Binder design against a DUF3368 domain-containing protein from Cyanophyceae

Target sequence: MLIVFNSSPLIFLARLGFLNTFVDSANEFYLPTFVAEEISAKSDKASQSVQGLIDSGKITPKAIKLTFLANSLNARLGLGESEAIALGIELPCDYIILDDNAARKEAVRLGLQVKGTLAVIKKLQADGKITIDSLEQLYQQLVAINFRVKRSLFDSIFEDT

Starting binder: DLEDFLRSFVGRARERMGRVAKAMLYAIRRGIADEVYDEFAEIFADDEFVDDFERLLEYIKSL

Backbone model:
């Protein structure tokens, strides 16, 4: 599959320790060059982990060509999200990873398939690539890294069969 | 095997062209249609997905 990232899902997956496992696959992973530049400007451990995956070719920065579309989207969305959506339209991507509600809605309106950080974690669990010993512990990890989600939404994702 | 590839390719092509159409509708409504059209023309002139489709057609014709 071909998958496009925005910056915040990358950082959250890195903080949780799931990013390496997620990108260790036959899939192709891209992010906009703007998003890669934002990450390279940071010195925290999560940003350094993401930079390591970029440097090793596990995630590929790509400059967008739909610059007028991205600039128009940026009137209502963050620039990283606007460029991720533009990149997702340029490429034959299978899905884009976005957590912001406004960005997700706009991506869906443009015909993109969208997954959030929690959906990625659920997929890793369902595929047997990670083990979640306690949903309560996972929820507390999410709180500790400032990933804001209502408990009811979290429960519906992980208690869904 | 070839049939499974073609079914997957047709599905991906439909989804991608739908996105292009929706982006052009958005661009028309925003008054940037000419600019976005020119960007799409550049994208598709050098697109690996279009090249893969052309290679597939040549292979089928050679059978």
């Amino acid at each position: 599959m071909l998958i496009v990232f925005n910056s915040s899902p990358l950082i959250f997956l890195a903080r949780l320790g799931f990013l390496n496992t997620f990108v260790d696959s036959a899939n192709e992973f891209y992010l906009p060059t703007f998003v890669a530049e934002e990450i390279s400007a940071k010195s925290d451990k999560a940003s350094q982990s993401v930079q390591g995956l970029i440097d090793s070719g596990k995630i590929t920065p790509k400059a967008i060509k739909l610059t007028f579309l991205a600039n128009s989207l940026n009137a209502r969305l963050g620039l990283g999200e606007s460029e991720a959506i533009a990149l997702g339209i340029e490429l034959p991507c299978d899905y884009i990873i976005l957590d912001d509600n406004a960005a997700r809605k706009e991506a869906v309106r443009l015909g993109l398939q969208v997954k959030g950080t929690l959906a990625v974690i659920k997929k890793l669990q369902a595929d047997g690539k990670i083990t979640i010993d306690s949903l309560e512990q996972l929820y507390q990890q999410l709180v500790a890294i400032n990933f804001r989600v209502k408990r009811s939404l979290f429960d519906s994702i992980f208690e869904d069969t | 095997d070839l049939e499974d590839f073609l079914r997957s390719f047709v599905g991906r092509a439909r989804e991608r062209m739908g996105r292009v159409a929706k982006a052009m509708l958005y661009a028309i409504r925003r008054g940037i249609a000419d600019e976005v059209y020119d960007e799409f023309a550049e994208i598709f002139a050098d697109d690996e997905f279009v090249d893969d489709f052309e290679r597939l057609l040549e292979y089928i014709k050679s059978l």

All structures and binding outcomes described here are computed predictions, not measurements.

Round 1. The starting binder, serving as the reference, receives K22N, Y26L and I43Q. On the target, Lys22 touches Leu110, Tyr26 lies against Leu69, Ser72 and Leu73 and hydrogen-bonds to Ser72, and Ile43 meets Lys65, Leu66 and Glu90. The predicted consequence for complex formation is a large loss. No reliable binding arrangement emerges. Lost nonpolar contact is a plausible cause, though no one swap can be blamed.

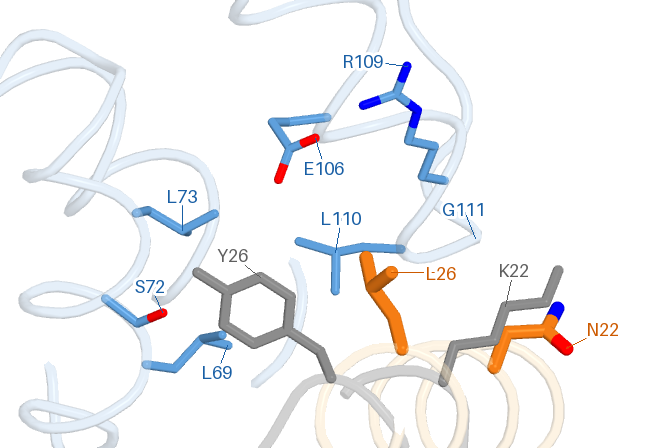
Y26L and K22N near target Leu69, Ser72, Leu73 and Leu110, with old side chains gray, new ones orange and target residues blue. These views use one predicted model apiece and draw its polar contacts as dashes; the text counts only contacts that most of the models share.

Round 2. F40W replaces a helix 3 phenylalanine that rests against target Leu66 and Ile89. The change sharply decreases predicted affinity. The model cannot place the binder with confidence, perhaps because the larger indole does not fit between the two surfaces.

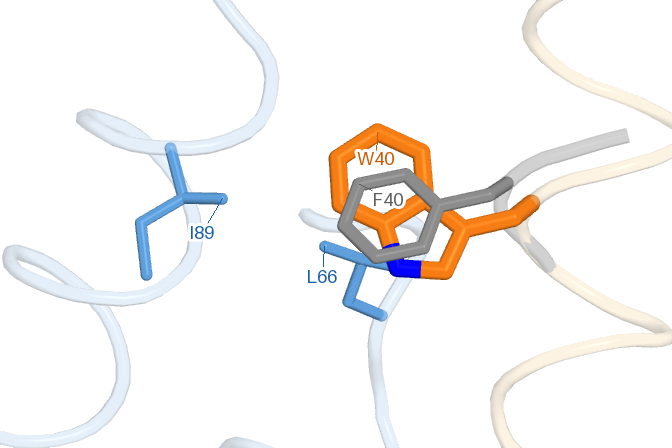
F40W beside target Leu66 and Ile89.

Round 3. Y26E exchanges the helix 2 ring that covers target Leu69, Ser72 and Leu73 for a carboxylate. Against the reference, the variant is predicted to bind far more weakly. Its position on the target becomes uncertain. A charged group is probably a poor partner for two leucines, since burying it means shedding water.

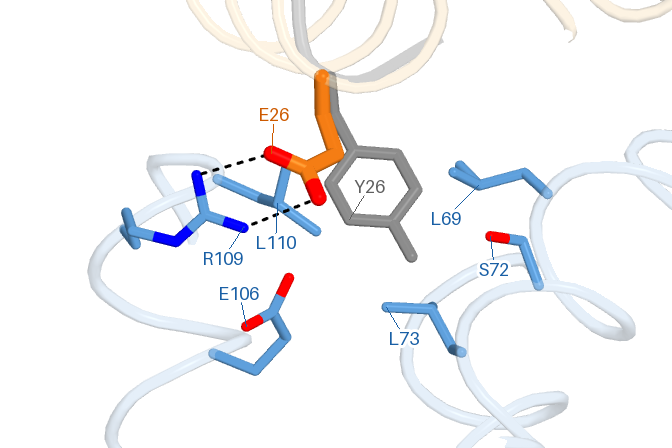
Y26E with target Leu69, Ser72, Leu73 and Glu106.

Round 4. R30I and E39D come together. Arg30 hydrogen-bonds to target Ser72, while Glu39 lies along target Lys65, Leu66 and Phe68 and bonds to Thr67 and the backbone of Thr67 and Phe68. As modeled, the pair appears to impair binding severely. No dependable complex results. Isoleucine has no hydrogen-bonding side chain and aspartate has less reach, so either could be responsible.

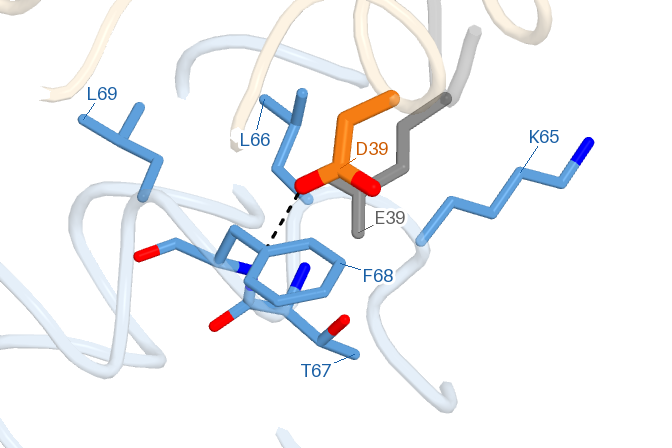
E39D beside target Lys65 through Leu69.

Round 5. The swaps are R19M and V36L. Arg19 bonds to the backbone of target Cys93 and Gly111 and touches Gly111 and Leu112; Val36 only grazes target Leu66, Phe68 and Leu69. Put simply, this binder is expected to stick less tightly. Met19 lies against target Pro92, Gly111 and Leu112, Leu36 meets Leu66, and Tyr26 reaches Leu110, but the contacts of Ala23 with target Ile89 and Glu39 with Lys65 disappear. The added nonpolar contact may not repay the arginine's lost hydrogen bonds.

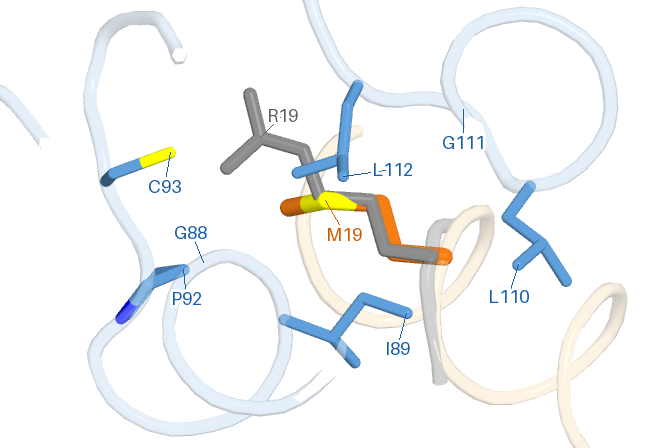
R19M with target Pro92, Cys93, Gly111 and Leu112.

Round 6. R16A trims a helix 2 arginine that bonds to the backbone of target Glu90 and rests against Pro92. For complex formation, the prediction is a large loss. The binder has no trustworthy placement, which suggests that this long hydrogen-bond donor is an anchor.

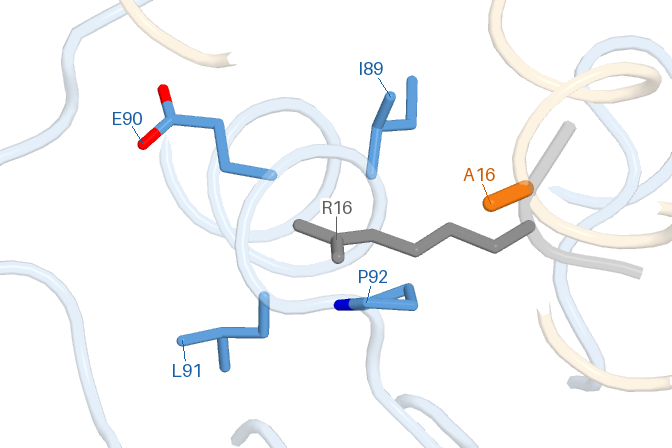
R16A near target Ile89 through Pro92.

Round 7. R16N, K22Y and E39M alter the binder's contacts with target Glu90 and Pro92, Leu110, and the Lys65 to Phe68 stretch, respectively. Together they greatly decrease predicted affinity. The model settles on no convincing complex. Asparagine may be too short to replace the arginine, and methionine lacks glutamate's polar tip, but the effects cannot be separated.

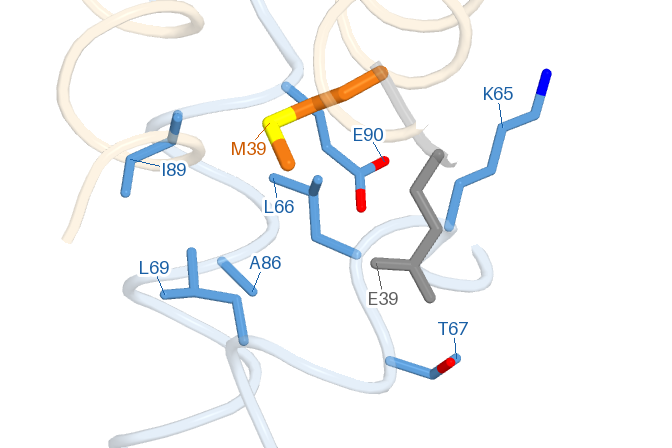
E39M laid onto the earlier design's pose, near target Lys65, Leu66 and Thr67.

Round 8. F40L substitutes leucine for the ring that touches target Leu66 and Ile89. The variant is predicted to bind far more tightly than the reference, and replaces it. Leu40 keeps only the Leu66 contact, while binder Arg12 gains a salt bridge to target Asp94. Taken with the tryptophan result, this suggests that a smaller hydrophobic side chain lets the binder seat better.

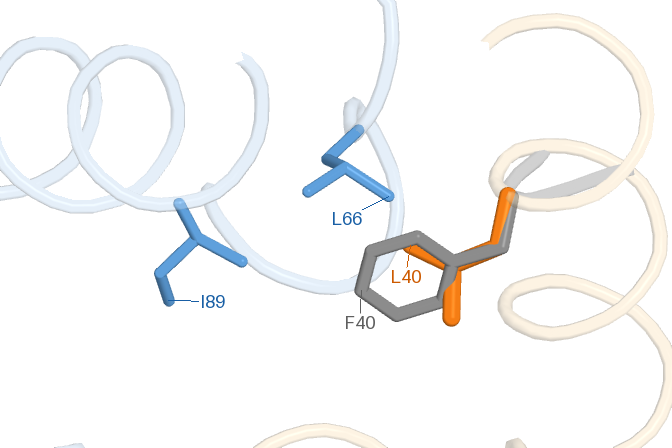
F40L beside target Leu66 and Ile89.

Round 9. K22Y is paired with E39Q. Lys22 touches target Leu110, and Glu39 lies along target Lys65, Leu66 and Phe68 while bonding to Thr67 and its backbone. In the model, the pair appears to enhance binding, and both swaps carry forward. Tyr22 covers target Leu110 and Gly111. Gln39 bonds to Thr67 and the backbone of Lys65, Thr67 and Phe68, and touches Leu66. An amide can donate as well as accept hydrogen bonds, which may suit this backbone, although the broader ring could contribute too.

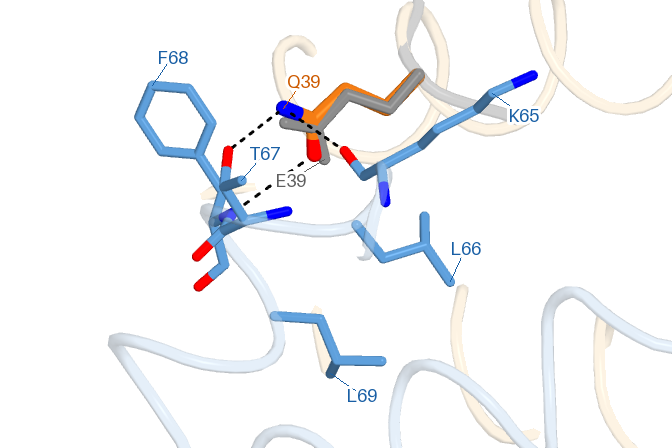
E39Q beside target Lys65 through Leu69.

Round 10. The swaps are R16K and A23M. Arg16 bonds to the backbone of target Glu90 and touches Leu91 and Pro92; Ala23 touches target Ile89. This binder is expected to stick much less tightly. Lys16 retains only Pro92, while Met23 reaches target Leu66, Leu69 and Ile89. Keeping the charge does not keep the backbone bond, and methionine may crowd the interface despite its extra contacts.

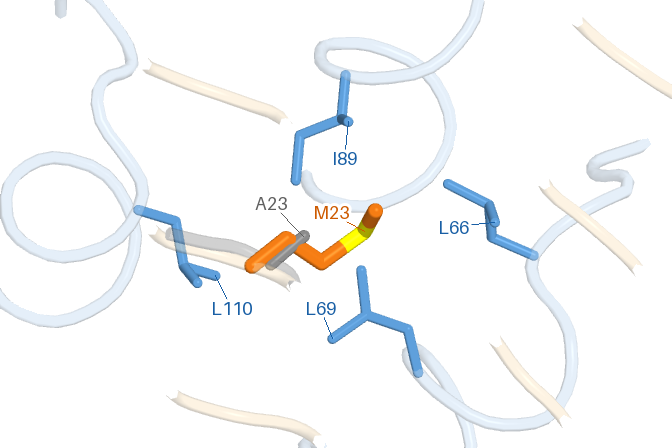
A23M among target Leu66, Leu69, Ile89 and Leu110.

Round 11. V20A, E35Q and F49L are combined. Glu35 lies against target Phe68, whereas Val20 and the loop residue Phe49 make no lasting contact with the target. The predicted consequence is a gain, and all three enter the reference. Gln35 still meets Phe68, the other two remain out of contact, and Arg19 now touches target Ile89. A subtle repacking of the binder is possible, but the contacts do not clearly explain the gain.

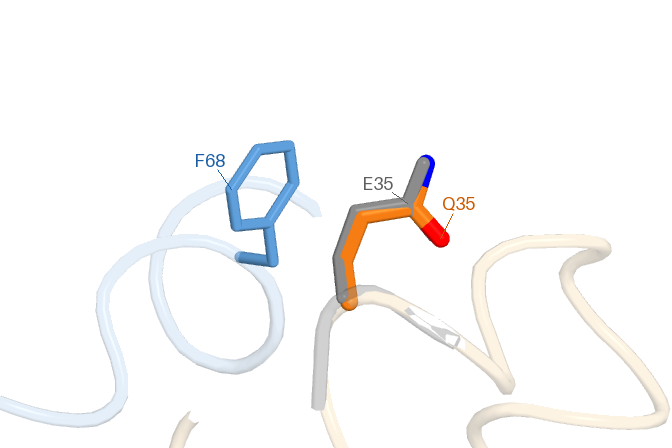
E35Q beside target Phe68.

Round 12. Y26E accompanies I43H. Tyr26 covers target Leu69, Ser72 and Leu73, and Ile43 meets target Lys65, Leu66 and Glu90. The change markedly decreases predicted affinity. No credible placement is found. Y26E was damaging alone in round 3, so this says little about histidine.

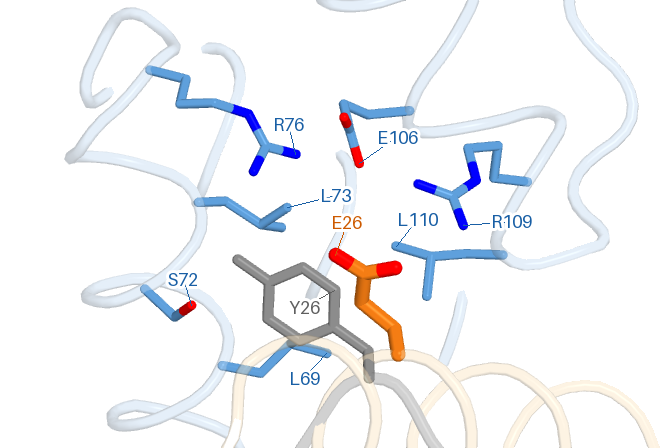
Y26E with target Leu69, Ser72, Leu73 and Arg76.

Round 13. Q39M replaces the amide that bonds to target Thr67 and the nearby backbone. Compared with the reference, the variant is predicted to bind far more weakly. Met39 touches target Lys65 and Leu66 but makes no hydrogen bonds. With similar length and only one swap, the polar tip is very likely what matters.

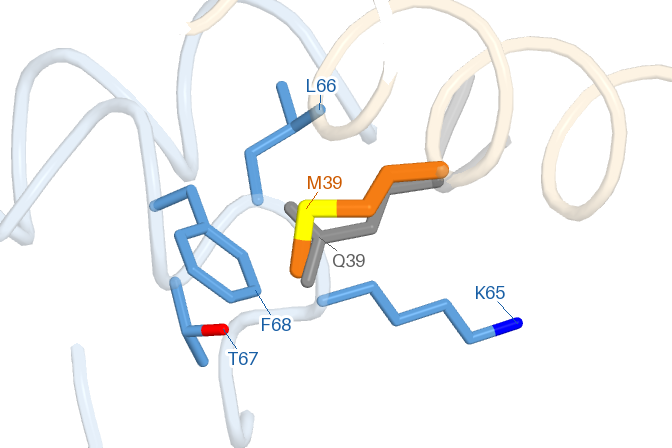
Q39M beside target Lys65 through Phe68.

Round 14. A21G joins Y26E. Ala21 has no persistent target contact, and Tyr26 occupies the target's Leu69, Ser72 and Leu73 patch. As modeled, the pair appears to impair binding badly. Glu26 forms a salt bridge with target Arg76 but sits near the like-charged Glu106, and Gln39 picks up target Phe68. The salt bridge seems a poor substitute for the ring, and glycine, still out of contact, may loosen helix 2.

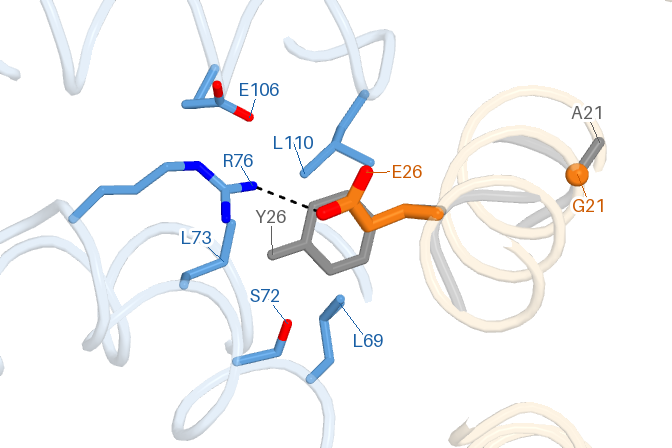
Y26E and A21G with target Leu69, Ser72, Leu73, Arg76 and Glu106.

Round 15. The swaps are R12M, Q35R and L40Q. On the target, Arg12 pairs with Asp94 and bonds to the Pro92 backbone, Gln35 touches Phe68, and Leu40 touches Leu66. In short, this binder is expected to stick far less tightly. Its placement is unresolved. Removing the salt bridge and putting a polar group against Leu66 are both plausible causes.

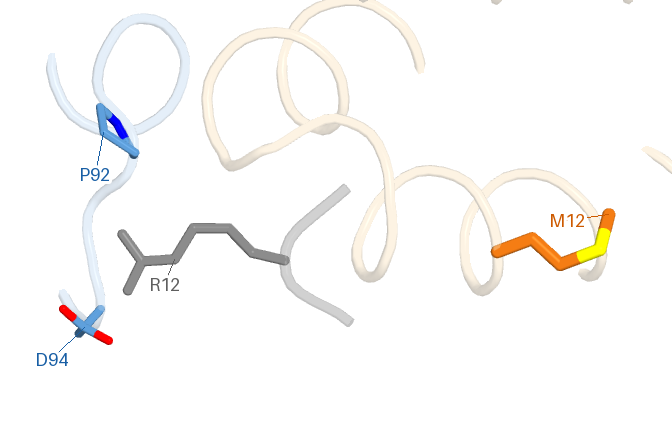
R12M laid onto the earlier design's pose, near target Pro92 and Asp94.

Round 16. Y22S, A23I and Q35L are made together. Tyr22 covers target Leu110 and Gly111, Ala23 just brushes target Leu69, Ile89 and Leu110, and Gln35 meets target Phe68. The predicted effect on complex formation is a large loss. The model offers no firm arrangement. Serine gives up the ring's surface and isoleucine may be too bulky, but neither is tested alone.

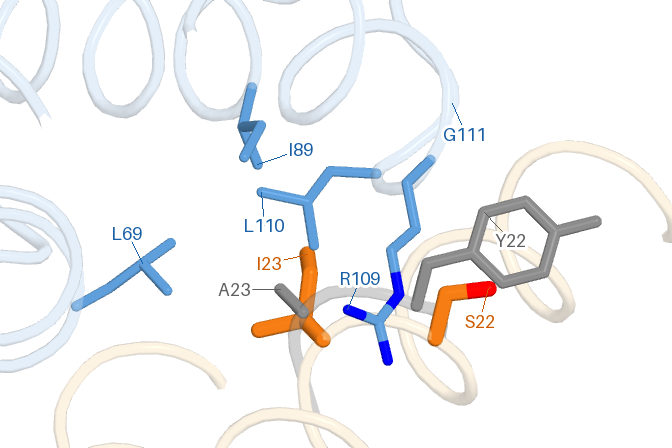
Y22S and A23I with target Leu69, Ile89, Leu110 and Gly111.

Round 17. R30E comes with L40F. Arg30 bonds to target Ser72, and Leu40 touches target Leu66. The change strongly decreases predicted affinity. Glu30 still bonds to Ser72, and Phe40 touches Leu66 and Ile89, but Arg19 loses target Ile89. Undoing round 8 probably explains much of this, though the charge reversal may add to it.

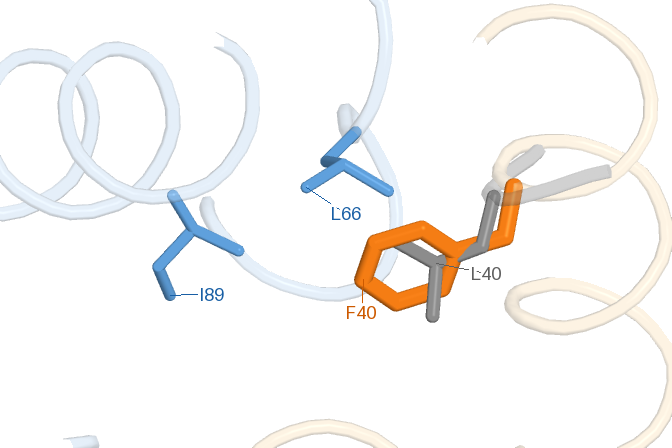
L40F beside target Leu66 and Ile89.

Round 18. R16Y puts a ring in place of the arginine that bonds to the target's Glu90 backbone and touches Pro92. The variant is predicted to bind more weakly than the reference. Tyr16 keeps Pro92 and bonds to the backbone of target Leu91 instead, apparently only a partial replacement for the arginine's grip.

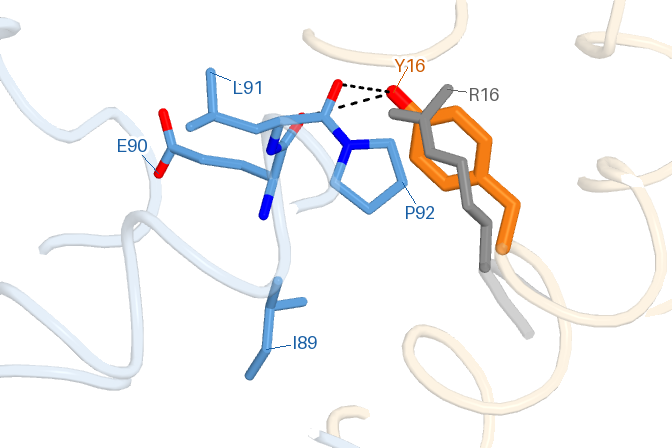
R16Y near target Ile89 through Pro92.

The best design is the round 11 reference, carrying V20A, K22Y, E35Q, E39Q, F40L and F49L. It has a confidently modeled interface and is predicted to bind far better than the starting binder.

Final binder: DLEDFLRSFVGRARERMGRAAYAMLYAIRRGIADQVYDQLAEIFADDELVDDFERLLEYIKSL

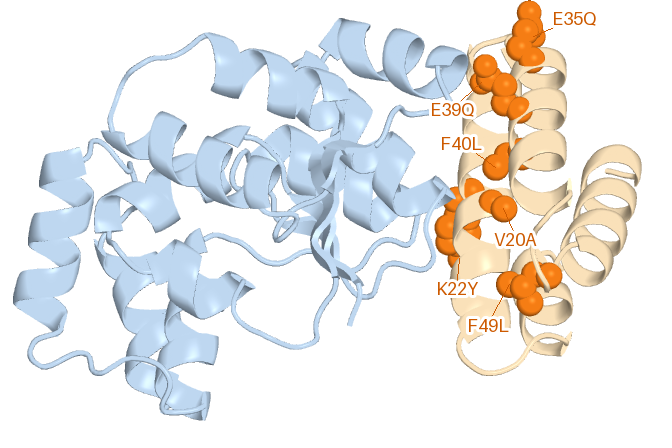
The final complex, with the target pale blue, the binder pale orange and side chains changed from the start as orange spheres.

The predictions favor a binder that covers the target's hydrophobic patches and hydrogen-bonds to the backbone beside them. On helix 2, they favor Arg16 for the target's Glu90 backbone and Tyr26 over Leu69, Ser72 and Leu73. On helix 3, they favor the amide of Gln39 along target Lys65 to Phe68 and a modest hydrophobic residue, Leu40, against Leu66.

Other choices are supported only by combined swaps: Arg12 for target Asp94, Arg19 for the Cys93 and Gly111 backbone, Tyr22 over Leu110, a small Ala23, Arg30 at Ser72, Gln35 at Phe68, and Ile43 near Leu66.

The predictions argue against aromatic bulk at binder position 40, a carboxylate at 26, methionine at 39, and shortening or otherwise replacing Arg16. Extra contacts alone are a poor guide, since variants that add them can still be predicted to bind worse.